Sequence changes in a nanobody modelled against a Paenibacillus DUF4037 domain-containing protein

The target is a DUF4037 domain-containing protein from Paenibacillus, possibly one domain of a longer chain. The binder is a nanobody of 120 residues, and both chains are numbered sequentially from their first residue.

Target sequence: MDAIKGKYLDLQLTLDWMRHPLKRGDIIATSLHCATIVRELCQLSYLLDGKSYPHDKWLSAYLSTTRFGRLQEQRIRDYMRTIPNGEPITPHLELSEYPCYQQAWELIDQSIQFIREAYGNYPWLDEWYLYG
Starting binder sequence: QVQLQESGGGLVQPGGSLRLSCAASGSDISLLIVGWYRQAPGKQREQVATIEGGGRTYYADSVKGRFTISRDNAKNTVYLQMNSLKPEDTAVYYCNALDYGGYGGADDSWGQGTQVTVSS

Structure prediction before any mutation:
């Protein structure tokens, strides 16, 4: 549970931190945060099965063998299409209007539902900002 | 450094309504995790409601359905609409802002508080 909680909090913090570069139109920093979210979602998939996750070079190779990865791997791959890759970011939109923010938010929501169903309801799922 | 100013407290009859405001300066409120906390005499401070950067909200069980937190980015202000007030809601209400800023843990800021008294 400690490893699951820790990675879940990392995801929430990474998404929260992404708001800053996203609102100022910083393509490089935003893309780095998006890539970190992909990495952390993949790592969390192994932890949710009670396993250690492999090094980054193998992280996707066995993702579909995990319960969460079987459910969400395609959505994680689709999320990667939203990562800024040199195109300008339109500033000053609401966060939900940026696909790279909104889809990450939705993937984290799926991880919340998975944890509740598999392990139970924990205060740090909703109140993550108190535990960070 | 973010600075927070609460307003809107007062005396109200049971069943009445109040709207608390938390005006922020020194930072963009849309970059903060903002919450309302309350402390009654002799009790520990408790979380009442929070709005996080993506717009997800949290409410304590004791206020669900009666209180609504909202954010107005143009005014750099967070509101707590309190309806169906009860004597048990009597407390000093504090605004708190968390700023994770990207480095080494959260910086938080507290307002000075506003008194809410629910009495017949």
């Amino acid at each position: 549970m400690d490893a699951i909680k820790g990675k879940y909090l990392d995801l929430q913090l990474t998404l929260d931190w992404m708001r800053h570069p996203l609102k100022r139109g910083d393509i490089i920093a935003t893309s780095l945060h998006c890539a970190t979210i992909v990495r952390e979602l993949c790592q969390l998939s192994y932890l949710l099965d009670g396993k250690s996750y492999p090094h980054d070079k193998w992280l996707s190779a066995y993702l579909s063998t995990t319960r969460f990865g079987r459910l969400q791997e395609q959505r994680i791959r689709d999320y990667m299409r939203t990562i800024p890759n040199g195109e300008p970011i339109t500033p000053h939109l609401e966060l939900s209007e940026y696909p790279c923010y909104q889809q990450a938010w939705e993937l984290i929501d799926q991880s919340i539902q998975f944890i509740r169903e598999a392990y139970g309801n924990y205060p740090w799922l909703d109140e993550w900002y108190l535990y960070g | 450094q973010v600075q927070l100013q609460e307003s809107g407290g007062g005396l109200v009859q049971p069943g009445g309504s109040l709207r608390l405001s938390c005006a922020a300066s020194g930072s963009d409120i849309s970059l903060l995790i903002v919450g309302w906390y309350r402390q009654a005499p002799g009790k520990q401070r408790e979380q009442v409601a929070t709005i996080e950067g993506g717009g997800r909200t949290y409410y304590a069980d004791s206020v669900k359905g009666r209180f609504t937190i909202s954010r107005d980015n143009a005014k750099n202000t967070v509101y707590l609409q309190m309806n169906s007030l009860k004597p048990e809601d009597t407390a000093v209400y504090y605004c708190n802002a968390l700023d994770y800023g990207g480095y080494g843990g959260a910086d938080d800021s507290w307002g000075q508080g506003t008194q809410v008294t629910v009495s017949s």

The structures and binding effects described here are all computed predictions; none has been measured. The target site is mostly helical. It combines basic residues (Arg19, Lys23, Arg24), acidic ones (Asp16, Asp109, Glu127) and large aromatic ones (Trp17, Tyr101, Trp105, Trp128, Tyr129). The binder can reach it with three variable loops, CDR1, CDR2 and CDR3. The model gives no dependable placement for the starting binder, so its contacts cannot be listed. Each candidate below is compared with the best design so far.

The first candidate carries I33F in CDR1. Once I33F is made, the interaction with the target is predicted to be undermined, and Ile33 stays. The replacement exchanges a branched aliphatic side chain for a larger aromatic one. Neither version has a reliable modelled placement, so contacts cannot explain the result.

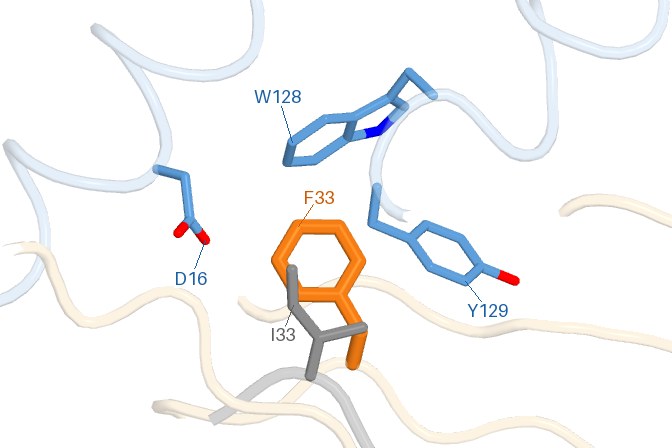
Close-up of I33F, with the old side chain in gray, the new one in orange and target residues Asp16, Trp128 and Tyr129 in blue. Here and below, any dashes link polar atoms that lie close in one sampled model; the text follows the consensus of the predictions, so the two can differ.

The next candidate combines L31F in CDR1 with G101R and G102R in CDR3. For this trio, binding to the target is predicted to be lower, and the starting sequence is kept. Two glycines, which have no side chains, become long and positively charged. The site has several basic residues of its own, so repulsion may contribute, but no trustworthy contacts are available to test this.

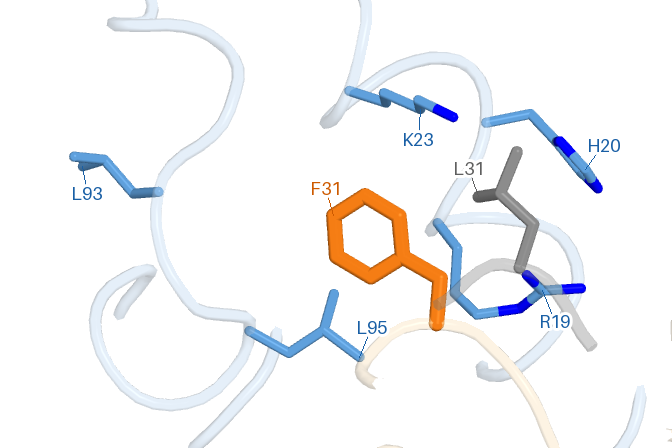
Close-up of L31F beside target residues Arg19, His20, Lys23, Leu93 and Leu95.

Another candidate pairs E52T in CDR2 with Y100F in CDR3. This variant is predicted to engage the target less strongly than the best design so far, and neither replacement is kept. E52T removes a negative charge, and Y100F removes a hydroxyl while keeping the ring. The model places neither version securely, so the effect cannot be assigned to either position.

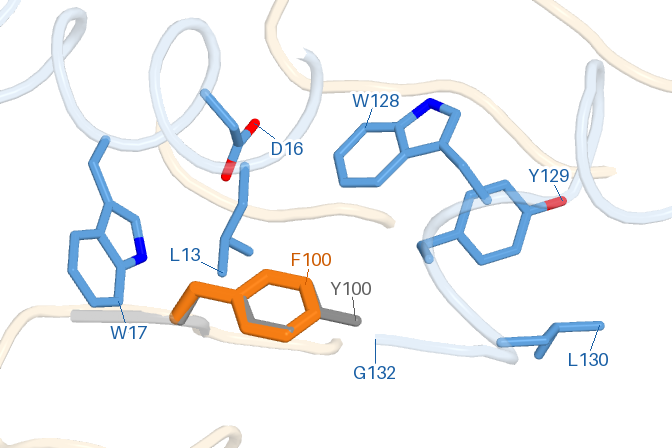
Close-up of Y100F, with target residues Leu13, Asp16, Trp17, Trp128, Tyr129, Leu130 and Gly132.

S30Y in CDR1 and R56L in CDR2 come together in the following candidate. The pair appears detrimental to predicted binding and is dropped. Tyrosine is much bulkier than serine, while leucine lacks arginine's positive charge. Losing that charge could matter near an acidic target residue, but the uncertain placement leaves this open.

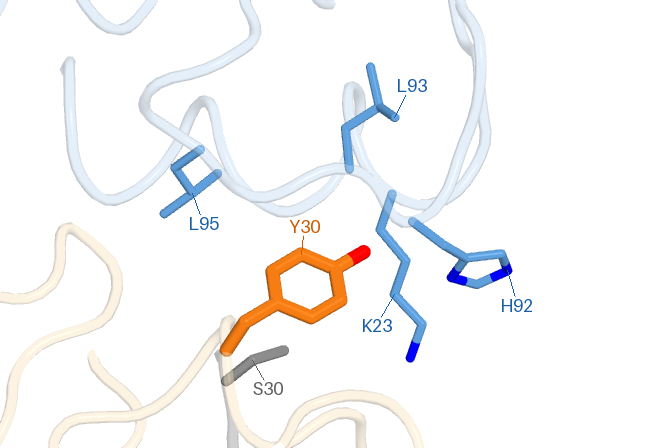
Close-up of S30Y, with target residues Lys23, His92, Leu93 and Leu95.

The next pair is L31H in CDR1 and Y58R in CDR2. Once both are made, the interaction with the target is predicted to be undermined, so Leu31 and Tyr58 remain. One replacement trades an aliphatic side chain for a polar ring, and the other trades an aromatic ring for a positive charge. No dependable contacts show which matters more.

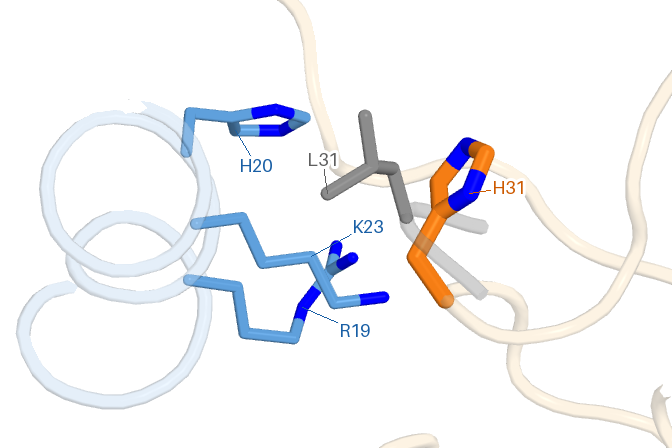
Close-up of L31H, with target residues Arg19, His20 and Lys23.

I33K in CDR1 is then combined with G53Y in CDR2. For this pair, predicted binding is lower, and the sequence again stays unchanged. Lysine puts a charge where isoleucine was nonpolar, and tyrosine adds a large ring where glycine had no side chain. The contacts are too uncertain to separate the two effects.

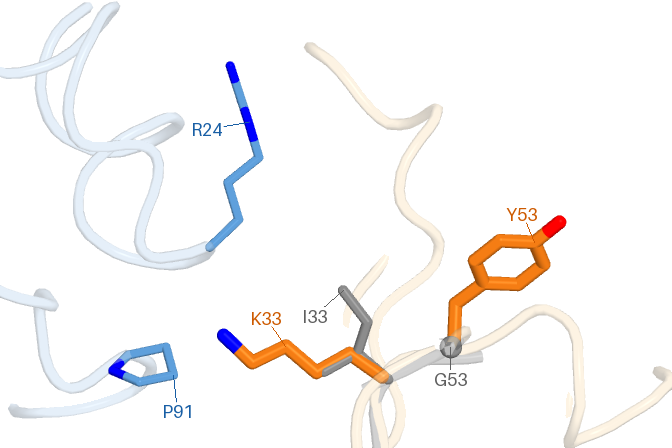
Close-up of G53Y and I33K, with the old binder laid onto the new pose and target residues Arg24 and Pro91.

In CDR3, a further candidate carries G101Q and G102L. It is predicted to engage the target less strongly than the best design so far, and both glycines are retained. The pair adds a polar side chain at 101 and a nonpolar one at 102. Without a reliable placement, the contacts give no explanation.

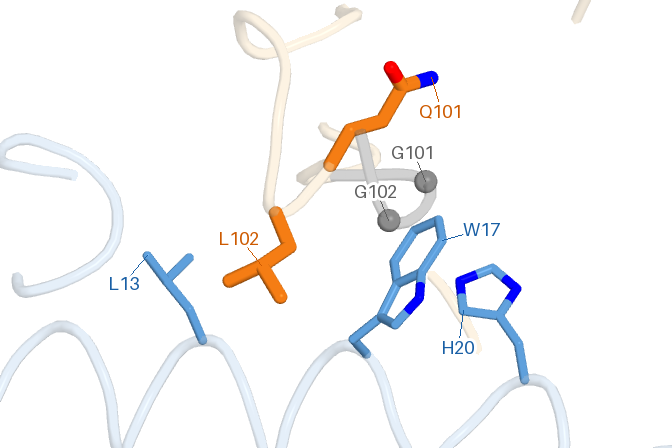
Close-up of G101Q and G102L, with target residues Leu13, Trp17 and His20.

Y100F and G101L, also in CDR3, form the next candidate. The pair appears beneficial to predicted binding and is carried forward. The modelled complex now has a dependable placement: Phe100 rests against the target's Leu13, Trp128 and Tyr129, while Leu101 makes slight contact with Trp17. Nonpolar side chains plausibly suit these largely hydrophobic neighbors, though the two contributions cannot be separated.

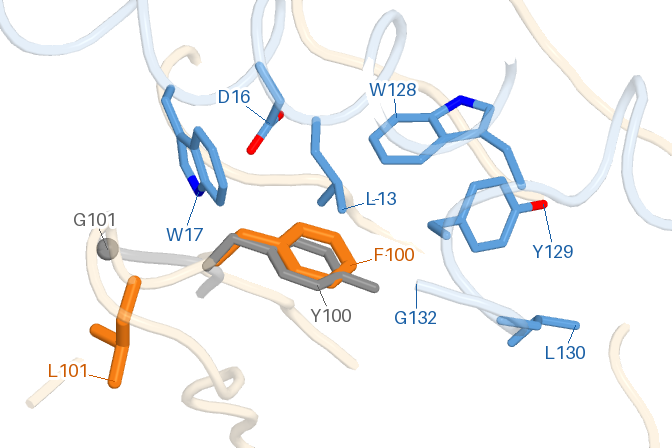
Close-up of Y100F and G101L, with target residues Leu13, Asp16, Trp17, Trp128, Tyr129, Leu130 and Gly132.

The following candidate combines G53S and Y58N in CDR2 with A106E in CDR3. Once these are made, the interaction with the target is predicted to be undermined, and all three are rejected. In the best design so far, Tyr58 touches and hydrogen-bonds to the target's Glu127, Gly53 lightly meets Arg19, Leu95 and Tyr101, and Ala106 has no steady contact. The new complex loses its dependable placement. Replacing the large Tyr58 may contribute, but the trio does not isolate it.

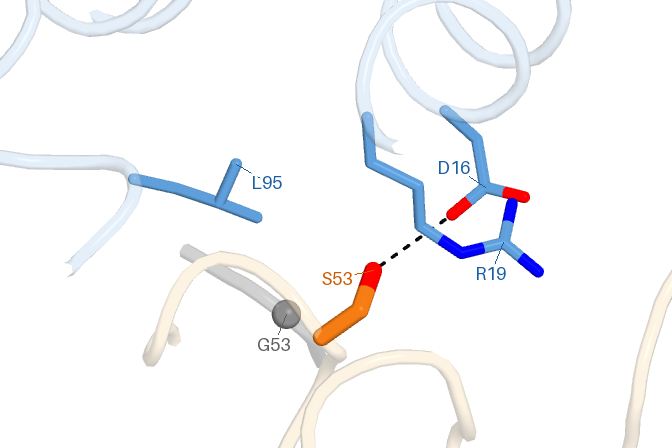
Close-up of G53S, with target residues Asp16, Arg19 and Leu95.

L31F in CDR1 and L101G in CDR3 are tried together next. For this pair, predicted binding is much lower, and both leucines stay. Before the change, Leu31 lies against the target's Arg19, His20 and Lys23, with a backbone hydrogen bond to Arg19, and Leu101 lightly touches Trp17. The secure placement then disappears. Glycine cannot supply leucine's nonpolar side chain, a possible but unisolated part of the loss.

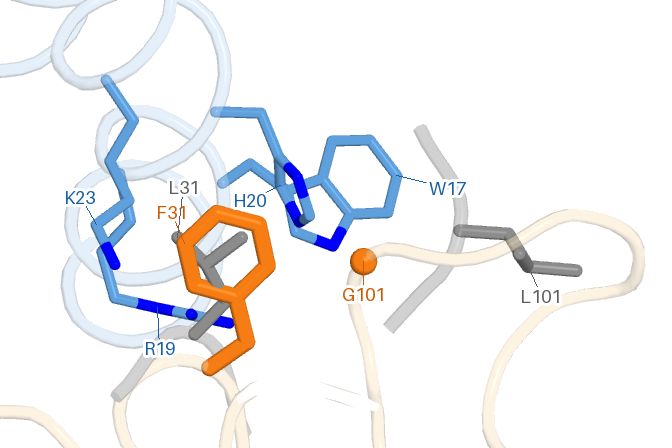
Close-up of L31F and L101G, with target residues Trp17, Arg19, His20 and Lys23.

Another candidate joins D28E and L31I in CDR1 with A106R in CDR3. It is predicted to engage the target more strongly than the best design so far, and all three replacements are kept. Ile31 preserves Leu31's contacts and backbone hydrogen bond. Arg106 gains a slight contact with the target's Tyr129, but Glu28 only grazes Lys23, where Asp28 had formed a salt bridge. These mixed changes do not explain the gain.

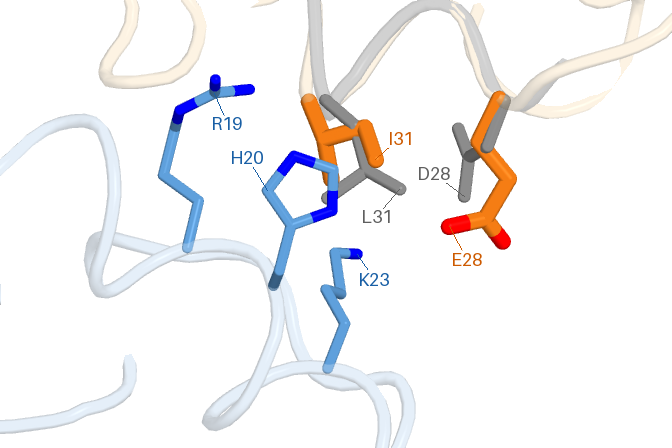
Close-up of L31I and D28E, with target residues Arg19, His20 and Lys23.

F100I, in CDR3, is tested alone. It appears detrimental to predicted binding, so Phe100 is retained. Ile100 still meets the target's Leu13, Trp128 and Tyr129 and gains a backbone hydrogen bond to Trp17. Elsewhere, Arg106 gains a hydrogen bond to Tyr129's backbone, Glu52 exchanges its hydrogen bond to Trp128 for one to Trp105, and Leu98 loses contact with Tyr129. Loss of the aromatic ring beside Trp128 and Tyr129 is a plausible reason.

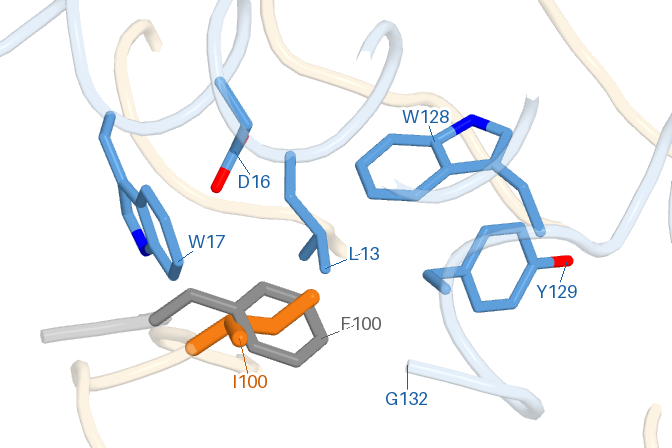
Close-up of F100I, with target residues Leu13, Asp16, Trp17, Trp128, Tyr129 and Gly132.

S30M and L32E, both in CDR1, make up the next candidate. Once they are made, the interaction with the target is predicted to be severely undermined, and neither is kept. Ser30 had hydrogen-bonded to the target's Lys23, and Leu32 had lightly touched Arg19. The new complex has no dependable placement. Methionine is a poor substitute for serine's polar group, which may contribute; opposite charges at Glu32 and Arg19 evidently do not rescue the pair.

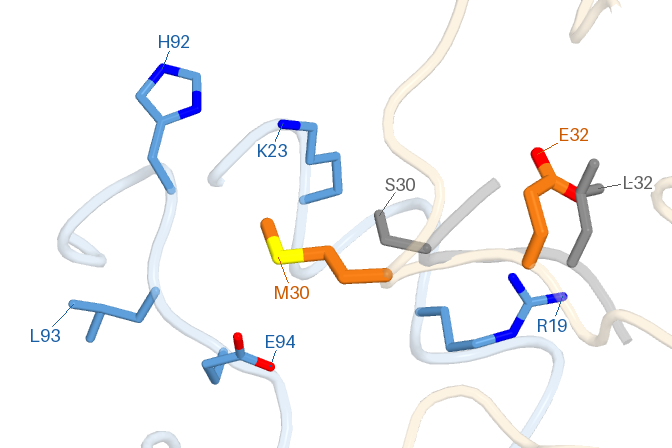
Close-up of S30M and L32E, with target residues Arg19, Lys23, His92, Leu93 and Glu94.

I31L in CDR1 is next paired with G53S in CDR2. For this candidate, predicted binding is higher, and both replacements are carried forward. Leu31 keeps its backbone hydrogen bond to the target's Arg19 and its contacts with Arg19 and Lys23, but leaves His20. Ser53 lightly meets Asp16, Arg19 and Leu95, losing Tyr101. Glu52 gains contact with Tyr129, while hydrogen bonds from Gly54's backbone to Tyr101 and from Asp99 to His20 disappear. This balance does not clearly explain the improvement.

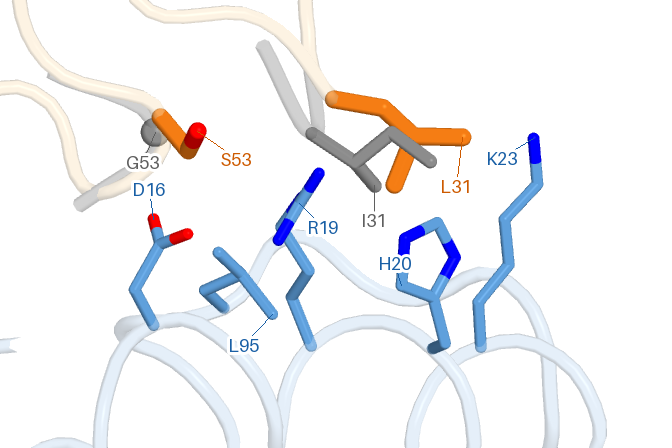
Close-up of I31L and G53S, with target residues Asp16, Arg19, His20, Lys23 and Leu95.

S53L and G54P then change two neighboring CDR2 positions. This variant is predicted to engage the target far less strongly than the best design so far, and both are rejected. Leu53 rests against the target's Leu95 and forms backbone hydrogen bonds to Tyr101 and Trp105; Pro54 meets Ser96, Tyr101 and Trp105. Asp99 regains a hydrogen bond to His20, but Glu52 loses contact with Tyr129. The added contacts do not explain so large a loss.

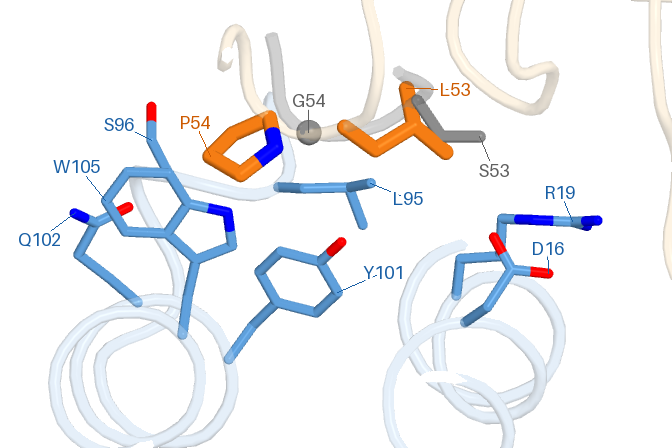
Close-up of S53L and G54P, with target residues Asp16, Arg19, Leu95, Ser96, Tyr101, Gln102 and Trp105.

G102E, in CDR3, is tested alone. It appears beneficial to predicted binding and is carried forward. Gly102 had only grazed the target's Trp17; Glu102 rests against His20 and forms a salt bridge with Arg24. Phe100 gains backbone hydrogen bonds to Arg19 and His20, and Leu101 gains one to Trp17, although Leu31 loses its contact with the side of Arg19. Opposite charges at Glu102 and Arg24 offer a likely reason for the gain.

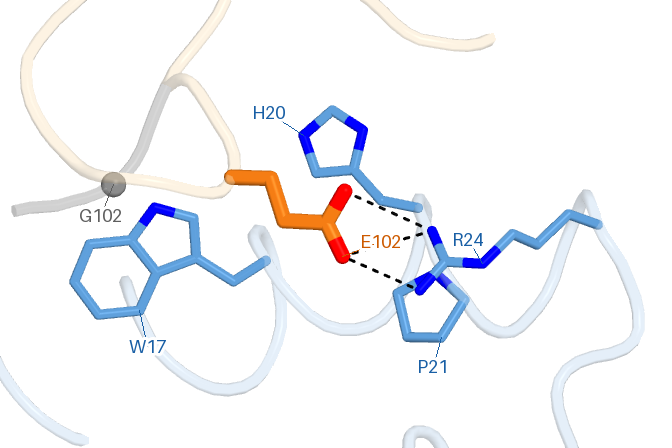
Close-up of G102E, with the old binder laid onto the new pose and target residues Trp17, His20, Pro21 and Arg24.

L31Q in CDR1 and E52T in CDR2 form another candidate. Once both are made, the interaction with the target is predicted to be strengthened, and both are kept. Gln31 retains the backbone hydrogen bond to the target's Arg19 and adds a side-chain hydrogen bond and close contact there, while giving up Lys23. Thr52 keeps contact with Tyr129 but loses Glu52's contact and hydrogen bond with Trp128. Phe100 also reaches Gly132. Glutamine's polarity plausibly suits Arg19, but the pair does not isolate its effect.

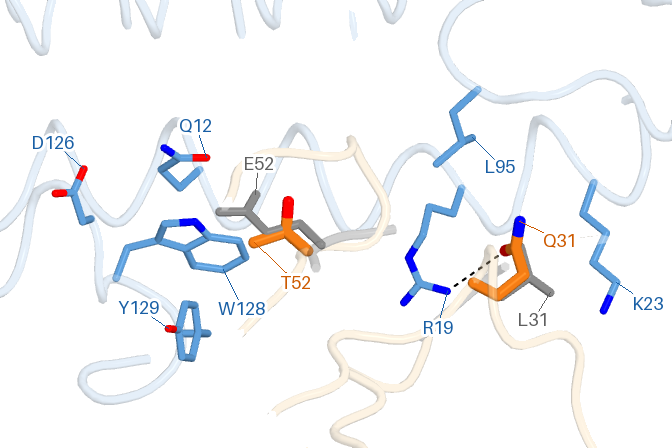
Close-up of L31Q and E52T, with target residues Gln12, Arg19, Lys23, Leu95, Asp126, Trp128 and Tyr129.

This last candidate is the overall best, with predicted binding far stronger than that of the starting design. It carries D28E, L31Q, E52T, G53S, Y100F, G101L, G102E and A106R, and its modelled interface is confident.

Overall best binder sequence: QVQLQESGGGLVQPGGSLRLSCAASGSEISQLIVGWYRQAPGKQREQVATITSGGRTYYADSVKGRFTISRDNAKNTVYLQMNSLKPEDTAVYYCNALDFLEYGGRDDSWGQGTQVTVSS

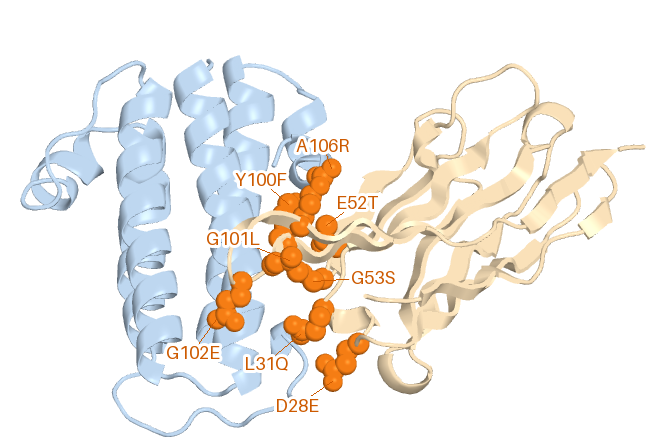
The whole final complex, with the target in pale blue, the binder in pale orange and the side chains that differ from the start as orange spheres.

For this target, the predictions favor a CDR3 that combines nonpolar and acidic side chains. Position 100 favors an aromatic residue against the target's Leu13, Trp128 and Tyr129: isoleucine alone does worse, although phenylalanine did not help when first paired with E52T. Position 101 appears to favor leucine near Trp17, but its gain and later loss both came in pairs. Position 102 favors glutamate, which can pair with Arg24; arginine and leucine there belonged to weaker combinations. Asp99, never varied, forms a salt bridge with Arg19 in the best model.

In CDR1, Gln31 suits Arg19 in the best model, but leucine and isoleucine also appear in improved designs, so the preference is tentative. Ile33 sits against Trp128 and Tyr129; phenylalanine alone is unfavorable there, and lysine also fared worse in a pair. In CDR2, small, polar Ser53 hydrogen-bonds to Asp16, though serine's record is mixed across combinations. Arg56 forms a salt bridge with Asp109, and Tyr58 rests against Glu127, making both sensible to retain. Thr52 contacts Tyr129, but its value depends on context or remains hidden by its partners. Arg106 hydrogen-bonds to Tyr129's backbone, with its separate benefit likewise unproven.

The predictions advise against replacing Phe100 with an aliphatic residue, placing positive charge near Arg24, or combining S53L with G54P. They also caution against simply counting contacts, since that last pair gains several and still fares much worse.